Student: How does a binder cover a helical surface where greasy phenylalanines and methionines lie among serines and charged side chains? The target is Protein kinesin light chain-related 1, from rosids.

Target sequence: MSLHVLVSIYSSLGRFEEAISVLERAIQVPDPPRSADHAFAAFFDHMQLGDMFSMLGQVDRSIACYEEGLKIQIEALGETDPRVRETCRFEFLCF

Starting minibinder, 87 residues: SKKERIIELILEMIVLAVTAENEEDYDEIEDVLEELEELVEDPRQKKILKEIRELLDDVYENPDDAEFYLFMIYRYANALLVKVRRQ

Predicted structure:
């Protein structure tokens, strides 16, 4: 079972601290992106972590996570990619 | 109750979005979304469902990028769940 799926299950159960613990361990093991797929996995991890901190009301930590994830996405796809716009739209509408 | 049914459907959507691999799975997401659109009355929650609908259209139209769009569906569904539980 992938890390993404496990974190999503913890999140849906409201077990945000457990989801954060798993994500922080994954992010602290650097894995420089070799392809868009590797950058995409790192992007997912930072966005999920940001969402978890947001759910816990830790706004400063959430923003830091979103900024890092967005940076990763922009480096992989370019600022004008429609998927970058979708990422920003979520944060504007739901954050 | 209606609220309980809405929560069940959101949880189902979250699992489907995370595990979906093919068009049959996308069709299951479509079915869940259709019922949510019928049940949800709050305008702000309806706006979130509209975003989910547009992302699902993107999954069908751009299957090579489906992983990203499904991830975004998951994120919106999670945000919706929090808002519904606070009602």
């Amino acid at each position: 079972m992938s890390l993404h799926v496990l974190v999503s299950i913890y999140s849906s159960l409201g077990r945000f601290e457990e989801a954060i613990s798993v994500l922080e361990r994954a992010i602290q093991v650097p894995d420089p992106p070799r392809s868009a797929d590797h950058a995409f996995a790192a992007f997912f991890d930072h966005m999920q972590l940001g969402d978890m901190f947001s759910m816990l009301g830790q706004v400063d930590r959430s923003i830091a996570c979103y900024e890092e994830g967005l940076k990763i996405q922009i480096e992989a796809l370019g600022e004008t990619d429609p998927r970058v716009r979708e990422t920003c739209r979520f944060e504007f509408l739901c954050f | 109750s209606k609220k309980e049914r809405i929560i069940e459907l959101i949880l189902e959507m979250i699992v489907l979005a995370v595990t979906a691999e093919n068009e049959e799975d996308y069709d299951e997401i479509e079915d869940v979304l259709e019922e949510l659109e019928e049940l949800v009355e709050d305008p702000r929650q309806k706006k979130i469902l509209k975003e989910i609908r547009e992302l699902l259209d993107d999954v069908y139209e751009n299957p090579d990028d489906a992983e990203f769009y499904l991830f975004m569906i998951y994120r919106y569904a999670n945000a919706l769940l929090v808002k519904v539980r606070r009602q």

Tutor: It has to bury the greasy groups while leaving polar ones with partners or water. Every structure and binding effect we discuss is computed, not measured. Each design modifies the template, meaning the best binder so far.

Student: Binder Ala79, on helix 4, rests against target Phe90 and Cys94. What does A79M do?

Tutor: It is predicted to be tolerated, without displacing the template. Methionine also reaches target Leu93, but binder Tyr76 loses a hydrogen bond to the target backbone, perhaps cancelling the gain.

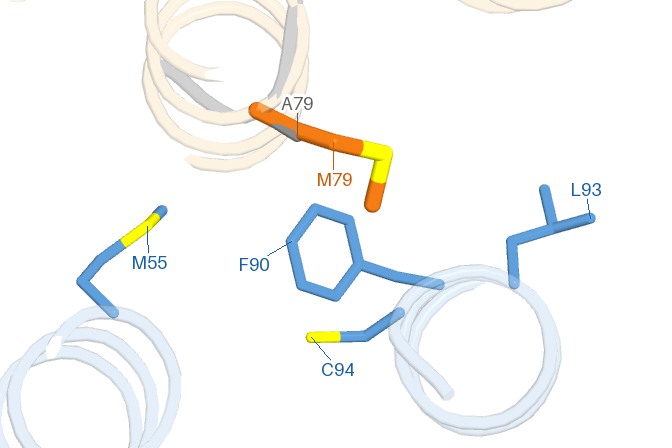
A79M beside target Phe90, Leu93 and Cys94, with the old side chain gray, the new one orange and target residues blue. Dashes in these pictures mark polar contacts in a single prediction; a bond that most other predictions lack is treated as absent in the text.

Student: And V18L+F68W? Val18 touches target Val5 and Ser8, while Phe68 meets target Phe40, Phe43, Arg83 and Glu86.

Tutor: The pair is predicted to weaken binding greatly. No reliable pose emerges. Either larger side chain might crowd the interface.

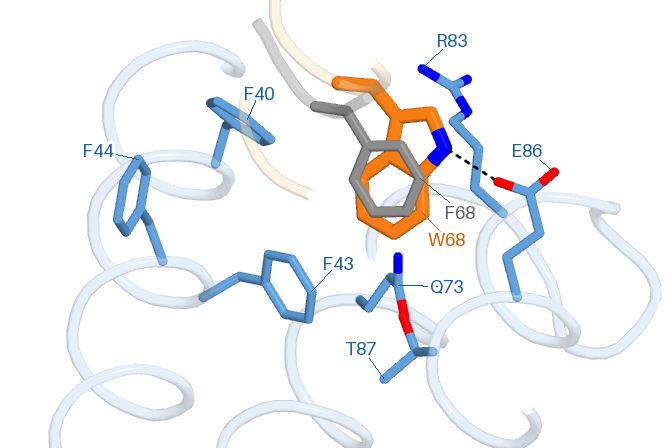
F68W near target Phe40, Phe43, Arg83 and Glu86.

Student: F71L changes a ring lying against target Phe43, Phe44, Met47 and Gln48. What follows?

Tutor: It underperforms in silico. Leucine touches only target Phe40 and Phe44, so the broader ring probably fills this patch better.

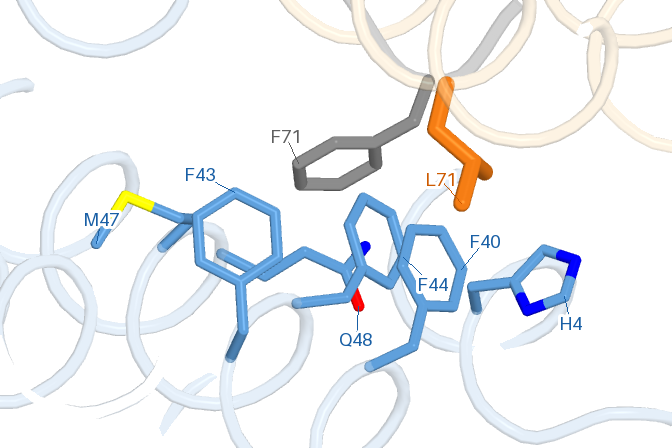
F71L among target Phe40, Phe43, Phe44, Met47 and Gln48.

Student: What about F68E+Y76D? Phe68 lies by the target's phenylalanines and Glu86, and Tyr76 contacts target Phe90 and Cys94.

Tutor: This is predicted to be severely damaging, and the binder cannot be placed with confidence. Acids likely suit this greasy, partly acidic surface poorly, though neither mutation can be blamed alone.

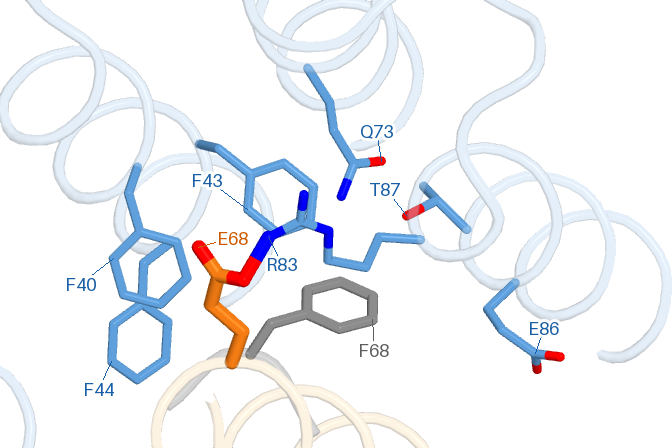
F68E near target Phe40, Phe43, Arg83 and Glu86.

Student: In L55F+D65K, the original Leu55 grazes target Glu86, and Asp65 forms a salt bridge with target Arg83. The result?

Tutor: Predicted binding diminishes. Phe55 leans on Glu86, but Lys65 puts a positive charge beside Arg83, plausibly turning attraction into repulsion.

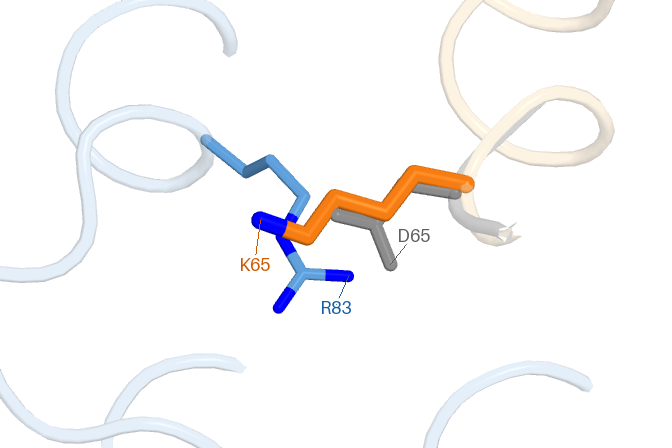
D65K beside target Arg83.

Student: Val82, on helix 4, touches target Met55. How does V82H fare?

Tutor: It is predicted to strengthen binding and becomes the template. Histidine keeps Met55, adds target Phe16 and hydrogen-bonds to the backbone of target Ser11. A polar ring seems suited to this mixed spot.

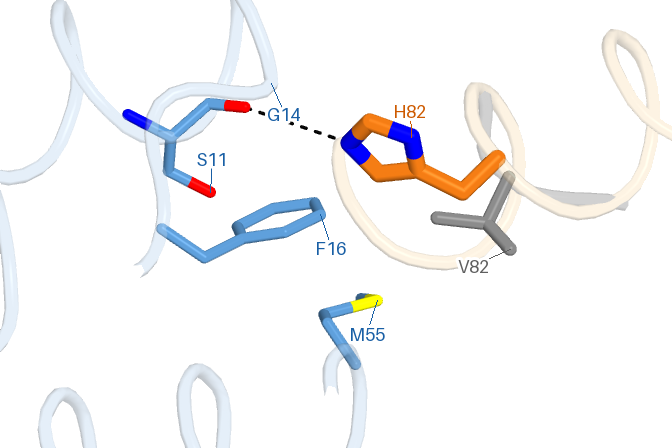
V82H with target Ser11, Phe16 and Met55.

Student: And N78S+R85L? Asn78 hydrogen-bonds to target Ser11, and Arg85 to the backbone of target Ser12.

Tutor: That design underperforms the new template in silico. Ser78 keeps its bond, but Leu85 has no stable contact and binder Tyr76 loses its bond to the target backbone. Those losses may contribute.

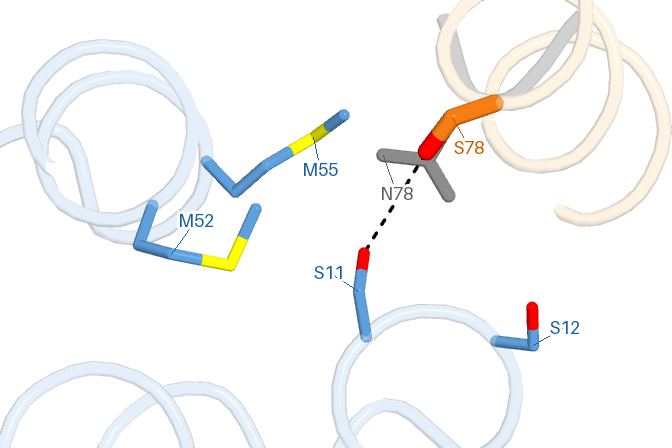
N78S near target Ser11 and Ser12.

Student: What of E51A+L55N, on helix 3? Glu51 pairs with target Arg89, touches Leu93 and sits near Glu86, which binder Leu55 only brushes.

Tutor: Together they are predicted to boost binding, and both join the template. Binder Asn55 and Tyr76 hydrogen-bond to Glu86, while binder Glu54 takes over the Arg89 salt bridge. Ala51 hardly reaches the target, but removing an acid near Glu86 probably eases repulsion.

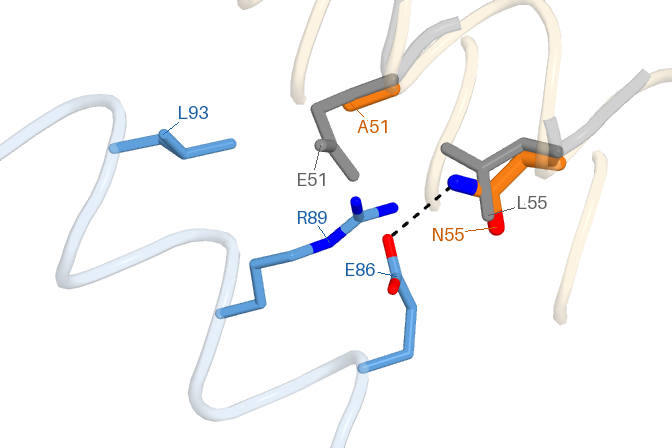
E51A+L55N with target Glu86, Arg89 and Leu93.

Student: Lys46 has no lasting contact with the target. Does K46R matter?

Tutor: It is neutral in silico and is not kept. Arginine finds no consistent partner either.

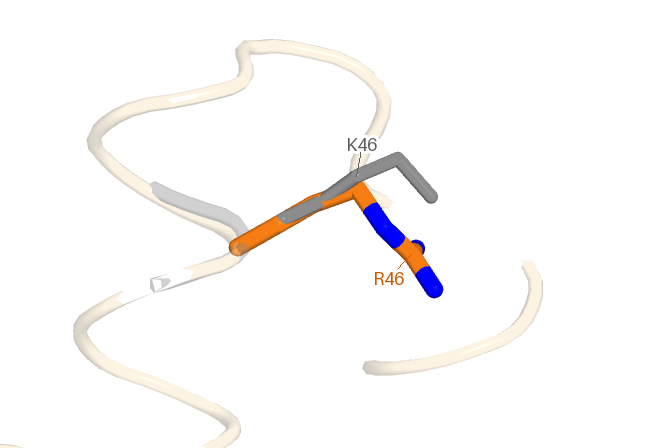
K46R, with no target residue close enough to draw.

Student: Asn55 hydrogen-bonds to target Glu86. What happens with N55L?

Tutor: The reversal is predicted to be tolerated, though the template keeps asparagine. Leucine touches Glu86 without the bond, suggesting that E51A supplies most of the earlier gain.

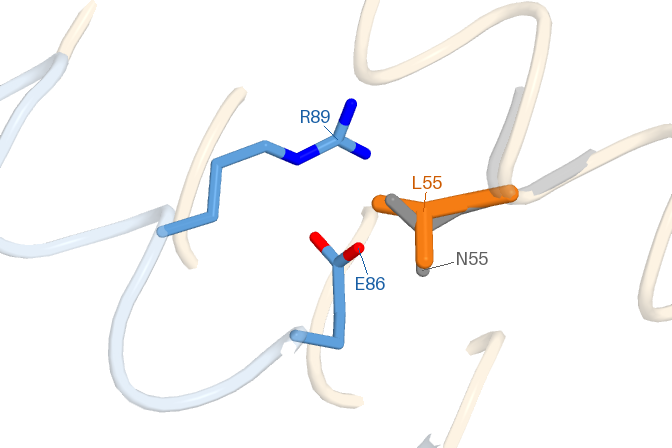
N55L beside target Glu86 and Arg89.

Student: Ala51 just skims target Arg89 and Leu93. How about A51D?

Tutor: It is predicted to weaken binding. Aspartate forms a salt bridge with Arg89, yet binder Ile48, Tyr76 and Ala79 all lose target Cys94. That packing may be worth more than the charge pair.

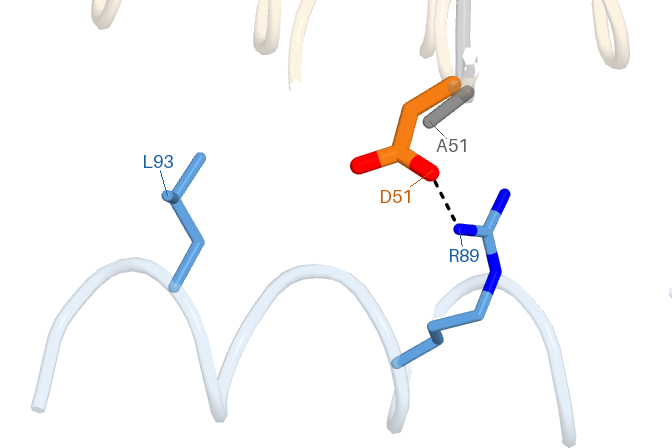
A51D beside target Arg89 and Leu93.

Student: On helix 1, Ile14 lightly contacts target Ser12. What does I14Y bring?

Tutor: Predicted binding is about level, so the template stands. Tyrosine hydrogen-bonds to target Ser11 and the Ser8 backbone, but such bonds may merely replace those made with water.

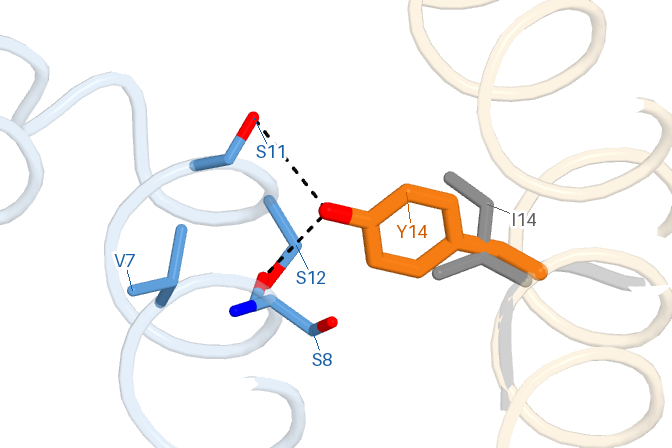
I14Y near target Ser8, Ser11 and Ser12.

Student: And R85A, where the arginine bonds to the backbone of target Ser12?

Tutor: It is predicted to be tolerated but is not adopted. Alanine makes no steady contact, so that bond appears dispensable.

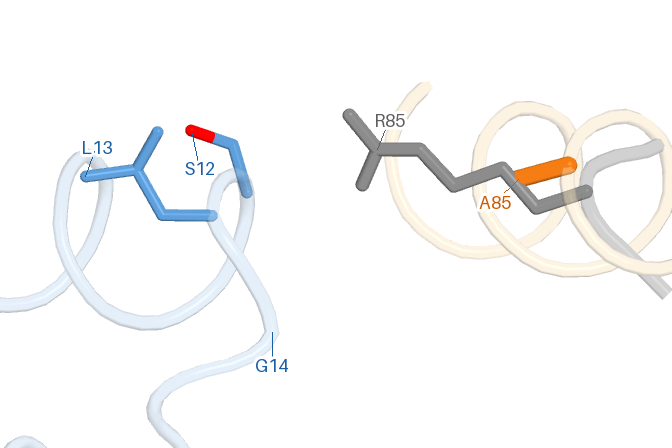
R85A near target Ser12, Leu13 and Gly14.

Student: Glu67 lies against target Phe44. What does E67V change?

Tutor: Very little in silico, and Glu67 stays. Valine also touches Phe44, so this contact apparently needs no charge.

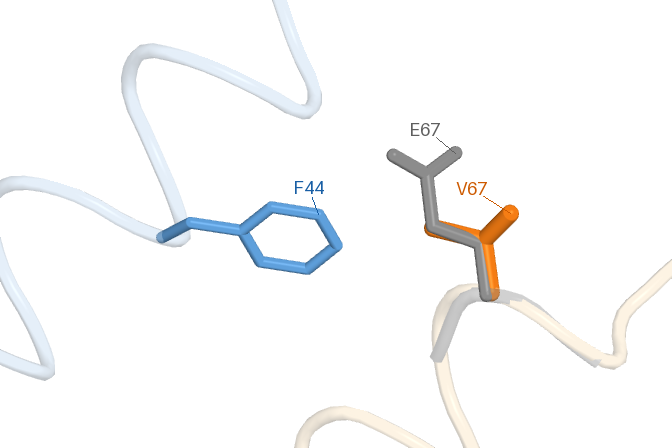
E67V beside target Phe44.

Student: What about combining A51D+A79M? Ala51 grazes target Arg89 and Leu93, and Ala79 meets target Phe90 and Cys94.

Tutor: The combination is predicted to diminish binding. Asp51 makes no salt bridge, Met79 touches Phe90 and Leu93, and packing on Cys94 is lost again. This resembles A51D alone, making aspartate the likelier cause.

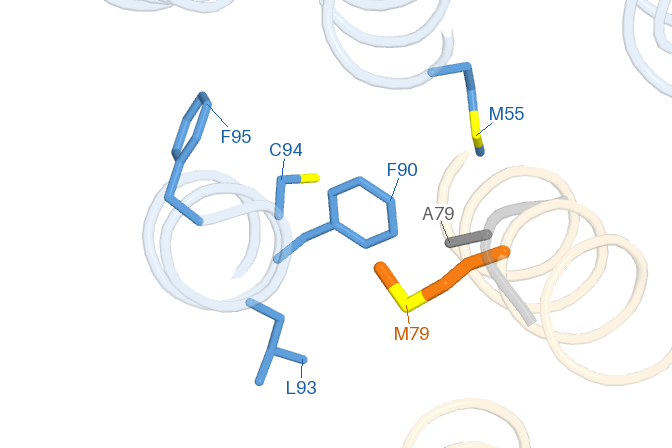
A79M near target Phe90, Leu93, Cys94 and Phe95.

Student: How does N55H do, given asparagine's hydrogen bond to target Glu86?

Tutor: It underperforms in silico. Histidine touches Glu86 without bonding, and binder Met72 and Tyr76 lose their contacts with it. Since leucine also lacks the bond and is tolerated, disturbing these neighbors is the more plausible explanation.

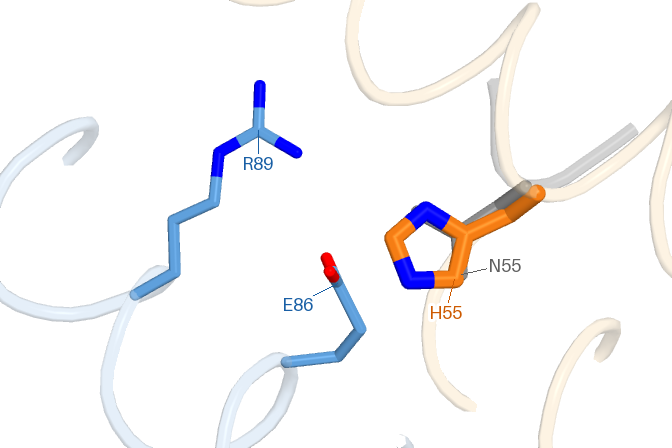
N55H beside target Glu86 and Arg89.

Student: And M72N+A79M? Met72 lies against target Glu86 and Phe90, and Ala79 against Phe90 and Cys94.

Tutor: A large loss of binding is predicted. Asn72 leaves Phe90 and scarcely reaches Glu86, while Met79 adds target Leu93. Because A79M alone is tolerated on an earlier template, suspicion falls on losing Met72's long, greasy side chain, though the mutations may interact.

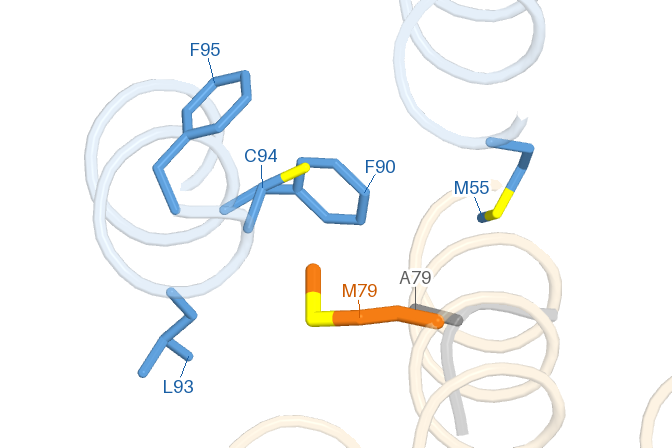
A79M with target Met55, Phe90, Leu93 and Cys94.

Student: Which design is best overall?

Tutor: The template carrying E51A+L55N+V82H, which far outperforms the start in silico and has a confidently predicted interface.

Final sequence: SKKERIIELILEMIVLAVTAENEEDYDEIEDVLEELEELVEDPRQKKILKAIRENLDDVYENPDDAEFYLFMIYRYANALLHKVRRQ

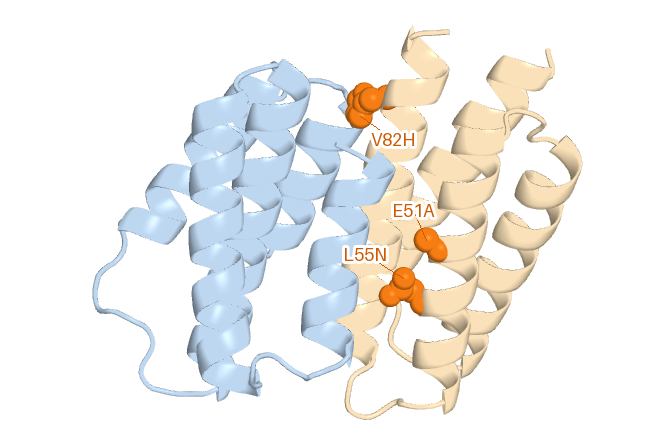
The final complex, with the target pale blue, the binder pale orange and the E51A+L55N+V82H side chains as orange spheres.

Student: So what does this target want from a binder?

Tutor: The predictions favor an interface carried by helix 4. Binder Phe68 and Phe71 cover the patch around target Phe43, while Met72, Tyr76 and Ala79 surround target Phe90. Phenylalanine is preferred to leucine at 71; the case for keeping 68, 72 and 76 rests on paired mutations.

Around that core, they favor histidine over valine at binder position 82, alanine over an acid at 51, and asparagine or leucine at 55. The modelled salt bridges join binder Glu54, Asp65 and Arg75 to target Arg89, Arg83 and Asp51, respectively. Binder positions 14, 46, 67, 79 and 85 each tolerate the single mutation tried.

The predictions argue against histidine at 55 and, less directly, against a positive charge at 65 or short polar and acidic side chains in the greasy core. An added hydrogen bond or salt bridge does not ensure better predicted binding, especially when neighboring packing is lost.